Target, a DUF2493 domain-containing protein: MKVGIVGGDSSYINIVDEILDKLIKDSGVYLFTMFSAGIKGSIHTEPSLAQQYSALRGIPCVRKEYTSLDKLIQGICKEVDYLIILNDKSQPIKRLFMSYKQTGKHGSIIEI

Starting antibody Fv, numbered sequentially along each chain: VH: QVQLQQPGAELVKPGASVKLSCKASGYDLTDSFIHWVKQRPGHGLEWIGEISILYGRTNYNEKIQKKATLTADKSSSTAFMQLSSLTSEDSAVYYCARLDAELYFDVWGAGTTVTVSS VL: DILLTQSPAILSVSPGERVSFSCRASQSVFKNLHWYQQRTNGSPRLLIKYATELESGIPSRFSGSGSGTDFTLSINSVESEDIANYYCQQQLFFSATFGSGTKLEIK

In silico complex, binder last:
Amino acid sequence: MKVGIVGGDSSYINIVDEILDKLIKDSGVYLFTMFSAGIKGSIHTEPSLAQQYSALRGIPCVRKEYTSLDKLIQGICKEVDYLIILNDKSQPIKRLFMSYKQTGKHGSIIEI
Amino acid sequence: QVQLQQPGAELVKPGASVKLSCKASGYDLTDSFIHWVKQRPGHGLEWIGEISILYGRTNYNEKIQKKATLTADKSSSTAFMQLSSLTSEDSAVYYCARLDAELYFDVWGAGTTVTVSS
Amino acid sequence: DILLTQSPAILSVSPGERVSFSCRASQSVFKNLHWYQQRTNGSPRLLIKYATELESGIPSRFSGSGSGTDFTLSINSVESEDIANYYCQQQLFFSATFGSGTKLEIK
Repeated sequence: MKVGIVGGDSSYINIVDEILDKLIKDSGVYLFTMFSAGIKGSIHTEPSLAQQYSALRGIPCVRKEYTSLDKLIQGICKEVDYLIILNDKSQPIKRLFMSYKQTGKHGSIIEI
Repeated sequence: QVQLQQPGAELVKPGASVKLSCKASGYDLTDSFIHWVKQRPGHGLEWIGEISILYGRTNYNEKIQKKATLTADKSSSTAFMQLSSLTSEDSAVYYCARLDAELYFDVWGAGTTVTVSS
Repeated sequence: DILLTQSPAILSVSPGERVSFSCRASQSVFKNLHWYQQRTNGSPRLLIKYATELESGIPSRFSGSGSGTDFTLSINSVESEDIANYYCQQQLFFSATFGSGTKLEIK
């Protein structure tokens, strides 16, 4: 199962734990791959929450870079089986949430 | 200004069907779903489901028996809910509401009162 | 599958009193909990979003608190226009759930 995480930082590691524990309990799936998405050419000083969670918990992580926000949103909607959104109320997050809901796939959204 | 317009009342017989409308105006359709909420007299609010007017994607409450079929017409910015095989338990006020991407219902229609009587 | 339980079902208070409404979630919803007022014959109206954030145009006598599973809506000095039903709501897993509701009555 490929789990995407968008937004947030390492302070939300325990929240990701809670969501994945519930997903295991509800679905019986316990093999996950984390999915991390970025914009090509963006400057980042820290790894994404998905990458940090992967490193801390020993879960495989796939990272993909996209040429635009539109392609990033399309890529996430295509690749991800379950999406965790740490909602900062930004327009990119709002657009992702609405586009992801159109897929009918499951996910969770947490206020930060 | 965002508005959701609903007809006031529908009187129907048991076993029949009814199609309720919710006309949206004053906002960008790409940023929202239209939600449907049932309220029986003296009871609380029950979420039925949601539909994207622009794309037609529907999600239903899996915890209740499906009575509703959601459709939309993007040219008229109207969402529809068809209720089938009506019984007295379907007599209720049916609201349409808008969900902002921030996960709360910020705009509500005035509701349509459906009365199922023999 | 998140159940929201509101208590009590009916609150009866005198004008000017402080009142509190309880909403308990069957599992953590973090801060994804919203409060609505519904007056007789009216549509629901958003009061509080994300547990604590007062919606624009709502009187400052309303406030919200809590996170996780236990949430409280408060009115610090009840007025006659506050006679209504009050509902909590969450949508953490993309499916909306409303609480059972609390009716506020003024003596």

All structures and effects were computed rather than measured, by comparing predicted interfaces.

## Trial 1: VH Glu102

The binder carrying tyrosine in place of VH Glu102, in CDR-H3, was predicted to match the template, the starting design, in binding the target. The glutamate had formed a salt bridge with target Lys94. Tyrosine gave that up to lie against target Lys89, and VH Phe33 lost touch with target Met98. The salt bridge appeared dispensable, and the template was kept.

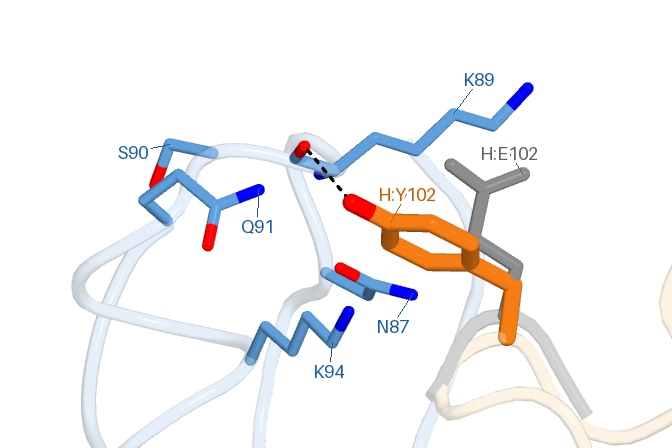
Tyrosine (orange) in place of VH Glu102 (gray), with target residues including Lys89 and Lys94 in blue. Each close-up shows one of several predicted models, with close polar atoms joined by dashes; a bond that most other predictions lack is treated as absent in the text.

## Trial 2: VH Phe33

Versus the template, the variant with lysine in place of VH Phe33, in CDR-H1, was predicted to be a far weaker binder. The ring had rested on Met98, Lys101 and Gln102 of a target helix, whereas the variant could not be placed reliably. A positive charge beside target Lys101, replacing a nonpolar surface, was a plausible cause. Phenylalanine stayed.

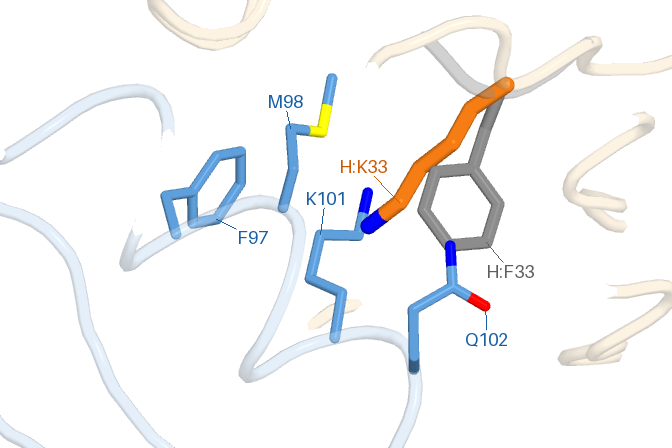
Lysine in place of VH Phe33, laid onto the template's pose, with target Phe97, Met98, Lys101 and Gln102.

## Trial 3: VL Phe30

Benchmarked against the template, the variant with glutamine in place of VL Phe30, in CDR-L1, ranked far lower for predicted binding. Phenylalanine had covered target Ile15, Glu18 and Ile110, where a helix meets a strand. A polar amide may have been a poor neighbour for the two isoleucines, but no dependable binding mode emerged to check this against. The substitution was dropped.

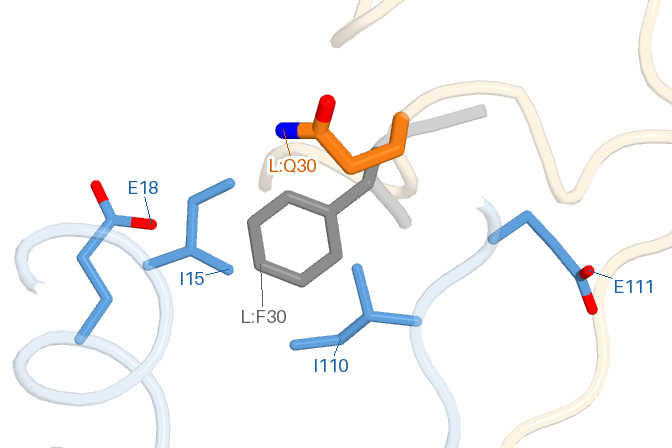
Glutamine in place of VL Phe30, with target Ile15, Glu18, Ile110 and Glu111.

## Trial 4: VH Phe33

The binder carrying isoleucine in place of VH Phe33 was predicted to outperform the template. Isoleucine kept the contacts with target Lys101 and Gln102 but not Met98. VH Ser52 settled against target Gln102, VH Arg57 moved from there to target Thr103, and VH Asn59 gained a hydrogen bond to the backbone of target Gly104, while VL Asn32 lost its bond to the backbone of target Ile109. The smaller nonpolar side chain may have let CDR-H2 seat better at the helix end. This variant became the template.

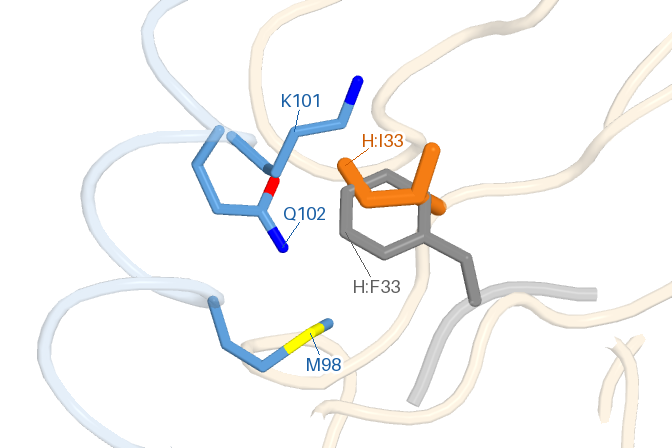
Isoleucine in place of VH Phe33, with target Met98, Lys101 and Gln102.

## Trial 5: VH Ile33

Versus the template, the variant with leucine in place of VH Ile33 was expected to bind about equally well. Leucine held target Lys101 and traded Gln102 for Met98, while the backbone of VH Leu29 gained a hydrogen bond to target Gln102. Either aliphatic shape seemed to suit this spot, and isoleucine was retained.

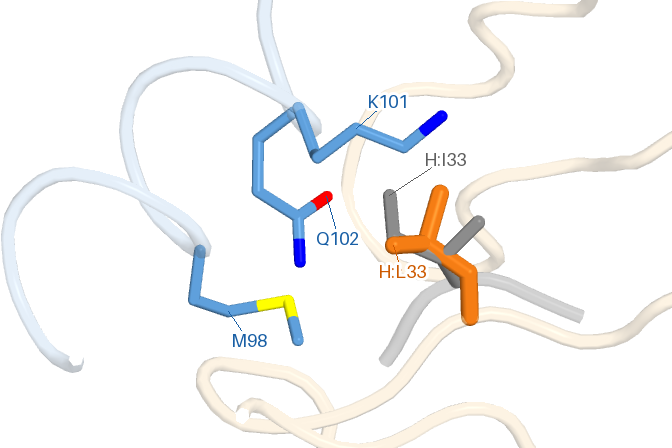
Leucine in place of VH Ile33, with target Met98, Lys101 and Gln102.

## Trial 6: VH Ser52

Benchmarked against the template, the variant with glycine in place of VH Ser52, in CDR-H2, ranked higher for predicted binding. Serine had touched target Gln102 and hydrogen-bonded to it. Glycine hardly reached it, but the backbones of VH Ser32, Ile53 and Leu54 all gained hydrogen bonds to that glutamine. Removing the side chain probably made room for its amide to reach the main chain of two loops. Glycine was carried into the new template.

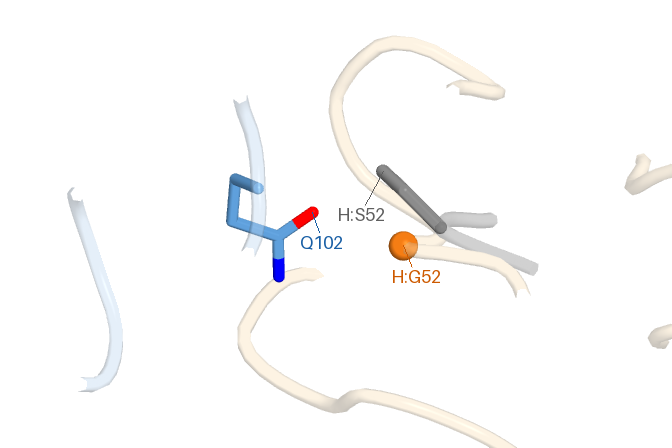
Glycine in place of VH Ser52, with target Gln102.

## Trial 7: VH Leu103

The binder carrying asparagine in place of VH Leu103, in CDR-H3, was predicted to outperform the template. Both side chains lay against target Phe97 and Ile109. Contacts appeared between VH Leu99 and target Lys101 and between VL Phe30 and target Glu18, while VL Tyr50 left target Lys89. These shifts suggested a small repositioning, but did not explain why a polar residue did better beside two nonpolar ones. Asparagine joined the template.

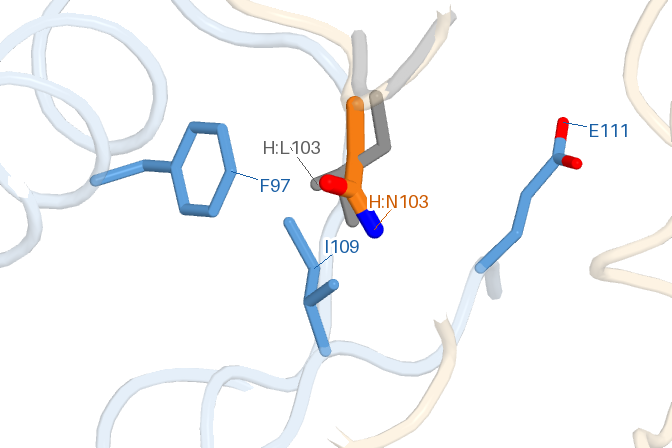
Asparagine in place of VH Leu103, with target Phe97, Ile109 and Glu111.

## Trial 8: VH Ala101

Versus the template, the variant with serine in place of VH Ala101, in CDR-H3, was predicted to be a comparable binder. Serine sat against target Lys94 and Met98 just as alanine had, and its hydroxyl found no bonding partner on the target. Alanine stayed.

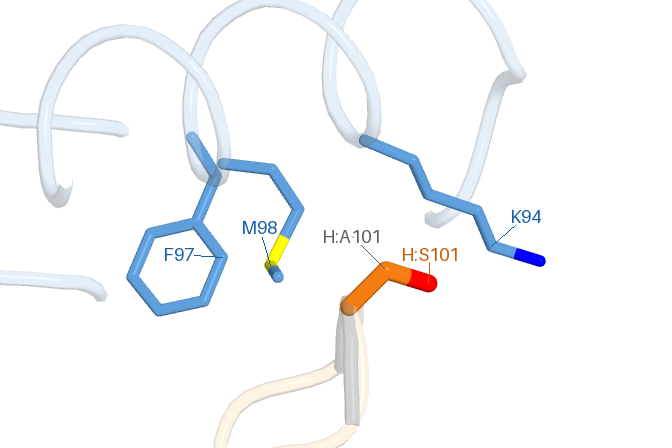
Serine in place of VH Ala101, with target Lys94, Phe97 and Met98.

## Trial 9: VH Glu102

Benchmarked against the template, the variant with glycine in place of VH Glu102 ranked about equally for predicted binding. By now the glutamate formed salt bridges with both target Lys89 and Lys94, and glycine made no lasting contact. Elsewhere, VH Arg57 reached target Gly104, VL Lys31 reached target Glu111, and VL Tyr50 regained target Lys89. VL Glu53 also no longer sat near the like-charged target Glu111. These changes may have offset the loss, or the bridges may have been worth little, as is common near solvent. The template was unchanged.

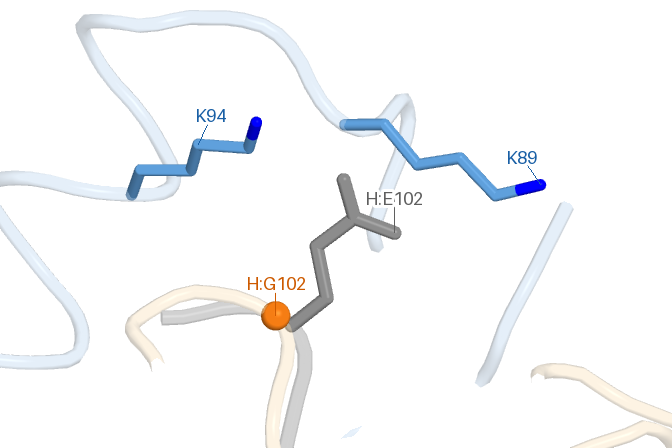
Glycine in place of VH Glu102, with target Lys89 and Lys94.

## Trial 10: VL Phe30

The binder carrying glycine in place of VL Phe30 was predicted to roughly match the template. The contacts with target Ile15, Glu18 and Ile110 disappeared, as did those of VH Asn103 with target Ile109 and VL Gln27 with target Lys22. VL Tyr50 regained target Lys89, and VL Glu53 was no longer close to target Glu111. The ring was thus not essential here. Glutamine's earlier result may have reflected its polar group, or a starting design less able to absorb a loss. Phenylalanine was kept.

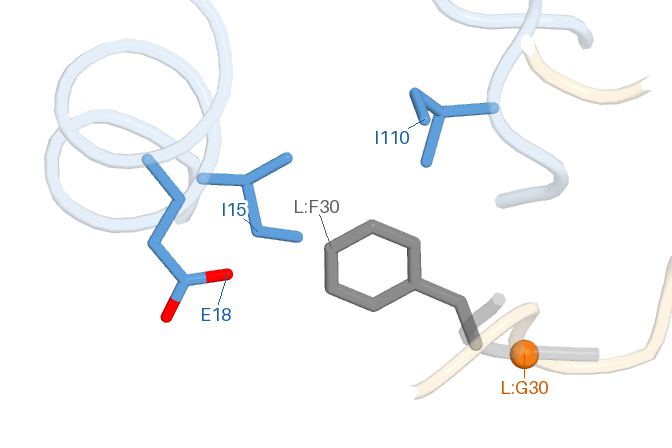
Glycine in place of VL Phe30, with target Ile15, Glu18 and Ile110.

## Trial 11: VL Tyr50

Versus the template, the variant with alanine in place of VL Tyr50, in CDR-L2, was expected to bind about as well. Tyrosine had leaned on target Glu111, whereas alanine only grazed that residue and target Lys89. The like-charge pairing of VL Glu53 with target Glu111 also disappeared. The ring seemed to contribute little overall, and the template stood.

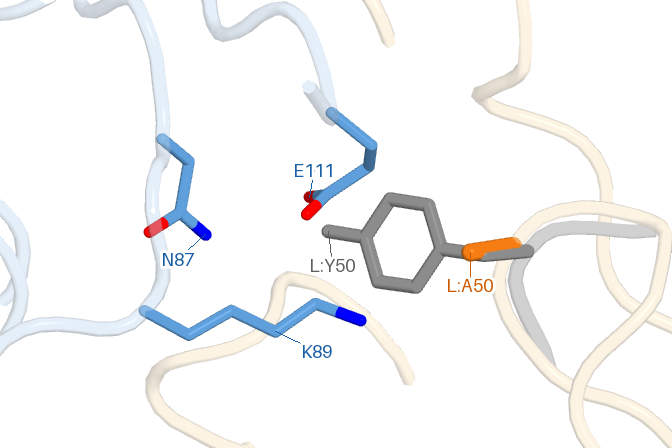
Alanine in place of VL Tyr50, with target Asn87, Lys89 and Glu111.

## Trial 12: VH Gly52

Benchmarked against the template, the variant with arginine in place of VH Gly52 ranked far lower for predicted binding. Where glycine had left space, arginine pressed on target Lys101, Gln102 and Gly104, hydrogen-bonding to the lysine's backbone but bringing two positive charges together. VH Ile53 lost its backbone bond to target Gln102, VH Ile33 slid from that glutamine to target Met98, and VH Arg57 left target Thr103, although VL Phe30 gained target Ile19. Crowding and repulsion probably outweighed the added contacts. Glycine stayed.

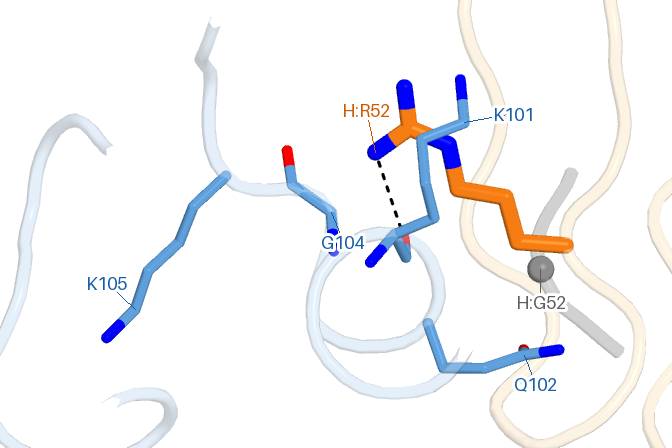
Arginine in place of VH Gly52, with target Lys101, Gln102, Gly104 and Lys105.

## Trial 13: VH Glu102

The binder carrying aspartate in place of VH Glu102 was predicted to perform on a par with the template. The shorter acid kept the salt bridge with target Lys94 but no longer reached Lys89. As with tyrosine and glycine, the result suggested that little depended on this side chain. Glutamate was retained.

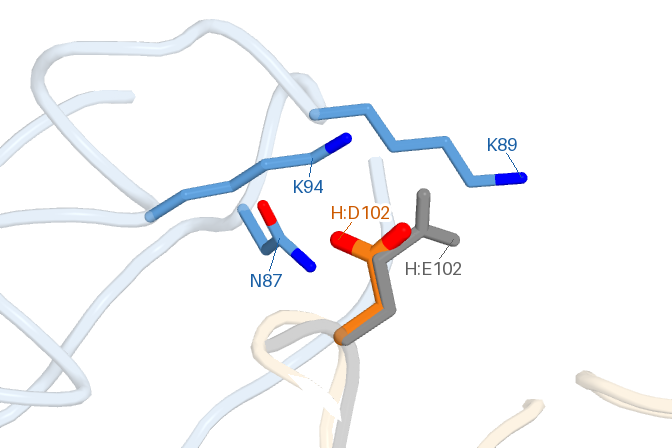
Aspartate in place of VH Glu102, with target Asn87, Lys89 and Lys94.

## Trial 14: VL Phe30

Versus the template, the variant with leucine in place of VL Phe30 was predicted to be a similarly good binder. Leucine still covered target Ile15 and Ile110 and gave up only Glu18. It suited the nonpolar patch chemically, though the glycine result suggested that covering this patch added little in this template. The substitution was not adopted.

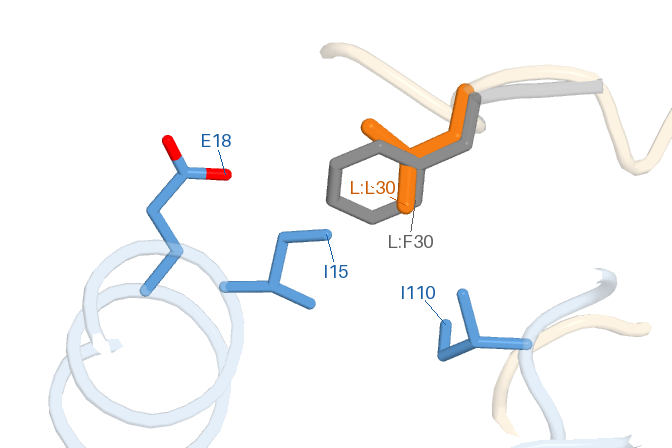
Leucine in place of VL Phe30, with target Ile15, Glu18 and Ile110.

## Trial 15: VL Tyr50

Benchmarked against the template, the variant with lysine in place of VL Tyr50 ranked about level for predicted binding. Like tyrosine, lysine touched target Glu111, but it formed no salt bridge and lay near the positive target Lys89. VL Glu53 again lost its proximity to target Glu111. With target charges of both signs nearby, attraction and repulsion may have cancelled. Tyrosine stayed.

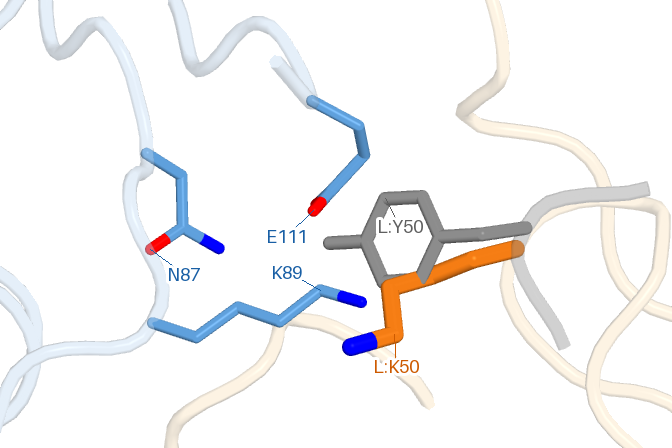
Lysine in place of VL Tyr50, with target Asn87, Lys89 and Glu111.

## The resulting design

The best design carried isoleucine in place of VH Phe33, glycine in place of VH Ser52 and asparagine in place of VH Leu103. It was predicted to bind far better than the starting design, with a confidently modelled interface.

Final sequence: VH: QVQLQQPGAELVKPGASVKLSCKASGYDLTDSIIHWVKQRPGHGLEWIGEIGILYGRTNYNEKIQKKATLTADKSSSTAFMQLSSLTSEDSAVYYCARLDAENYFDVWGAGTTVTVSS VL: DILLTQSPAILSVSPGERVSFSCRASQSVFKNLHWYQQRTNGSPRLLIKYATELESGIPSRFSGSGSGTDFTLSINSVESEDIANYYCQQQLFFSATFGSGTKLEIK

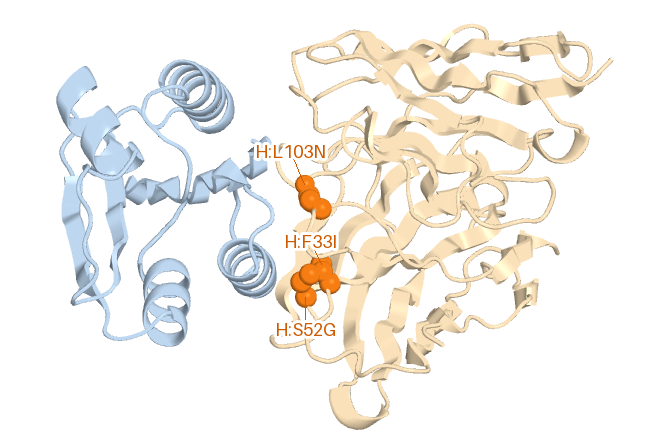
The whole final complex, with the target in pale blue, the binder in pale orange and the side chains that differ from the start as orange spheres.

## What the predictions favored

The clearest preferences lay at the helix end bearing target Lys101 and Gln102. The predictions favored isoleucine or leucine at VH position 33 and glycine at VH position 52, leaving target Gln102 room to hydrogen-bond with the backbones of VH Asp31, Ser32, Ile53 and Leu54. VH Glu50 paired with target Lys101, though it was never varied.

Over target Phe97 and Ile109, asparagine was favored over leucine at VH position 103, for reasons that remained unclear. CDR-L3, also untested, supplied a backbone hydrogen bond from VL Leu92 to target Ile109 and two aromatic rings, with VL Phe93 on target Ile19, Lys22 and Ser108, and VL Phe94 spanning the helix and strand from target Phe97 to Ile109.

VH positions 101 and 102 and VL position 50 accepted every substitution tried, without gain, and VL position 30 accepted leucine or glycine in the improved template. The predictions argued against glutamine at VL position 30, at least in the starting design, and against long, positively charged side chains at VH positions 33 and 52, next to target Lys101.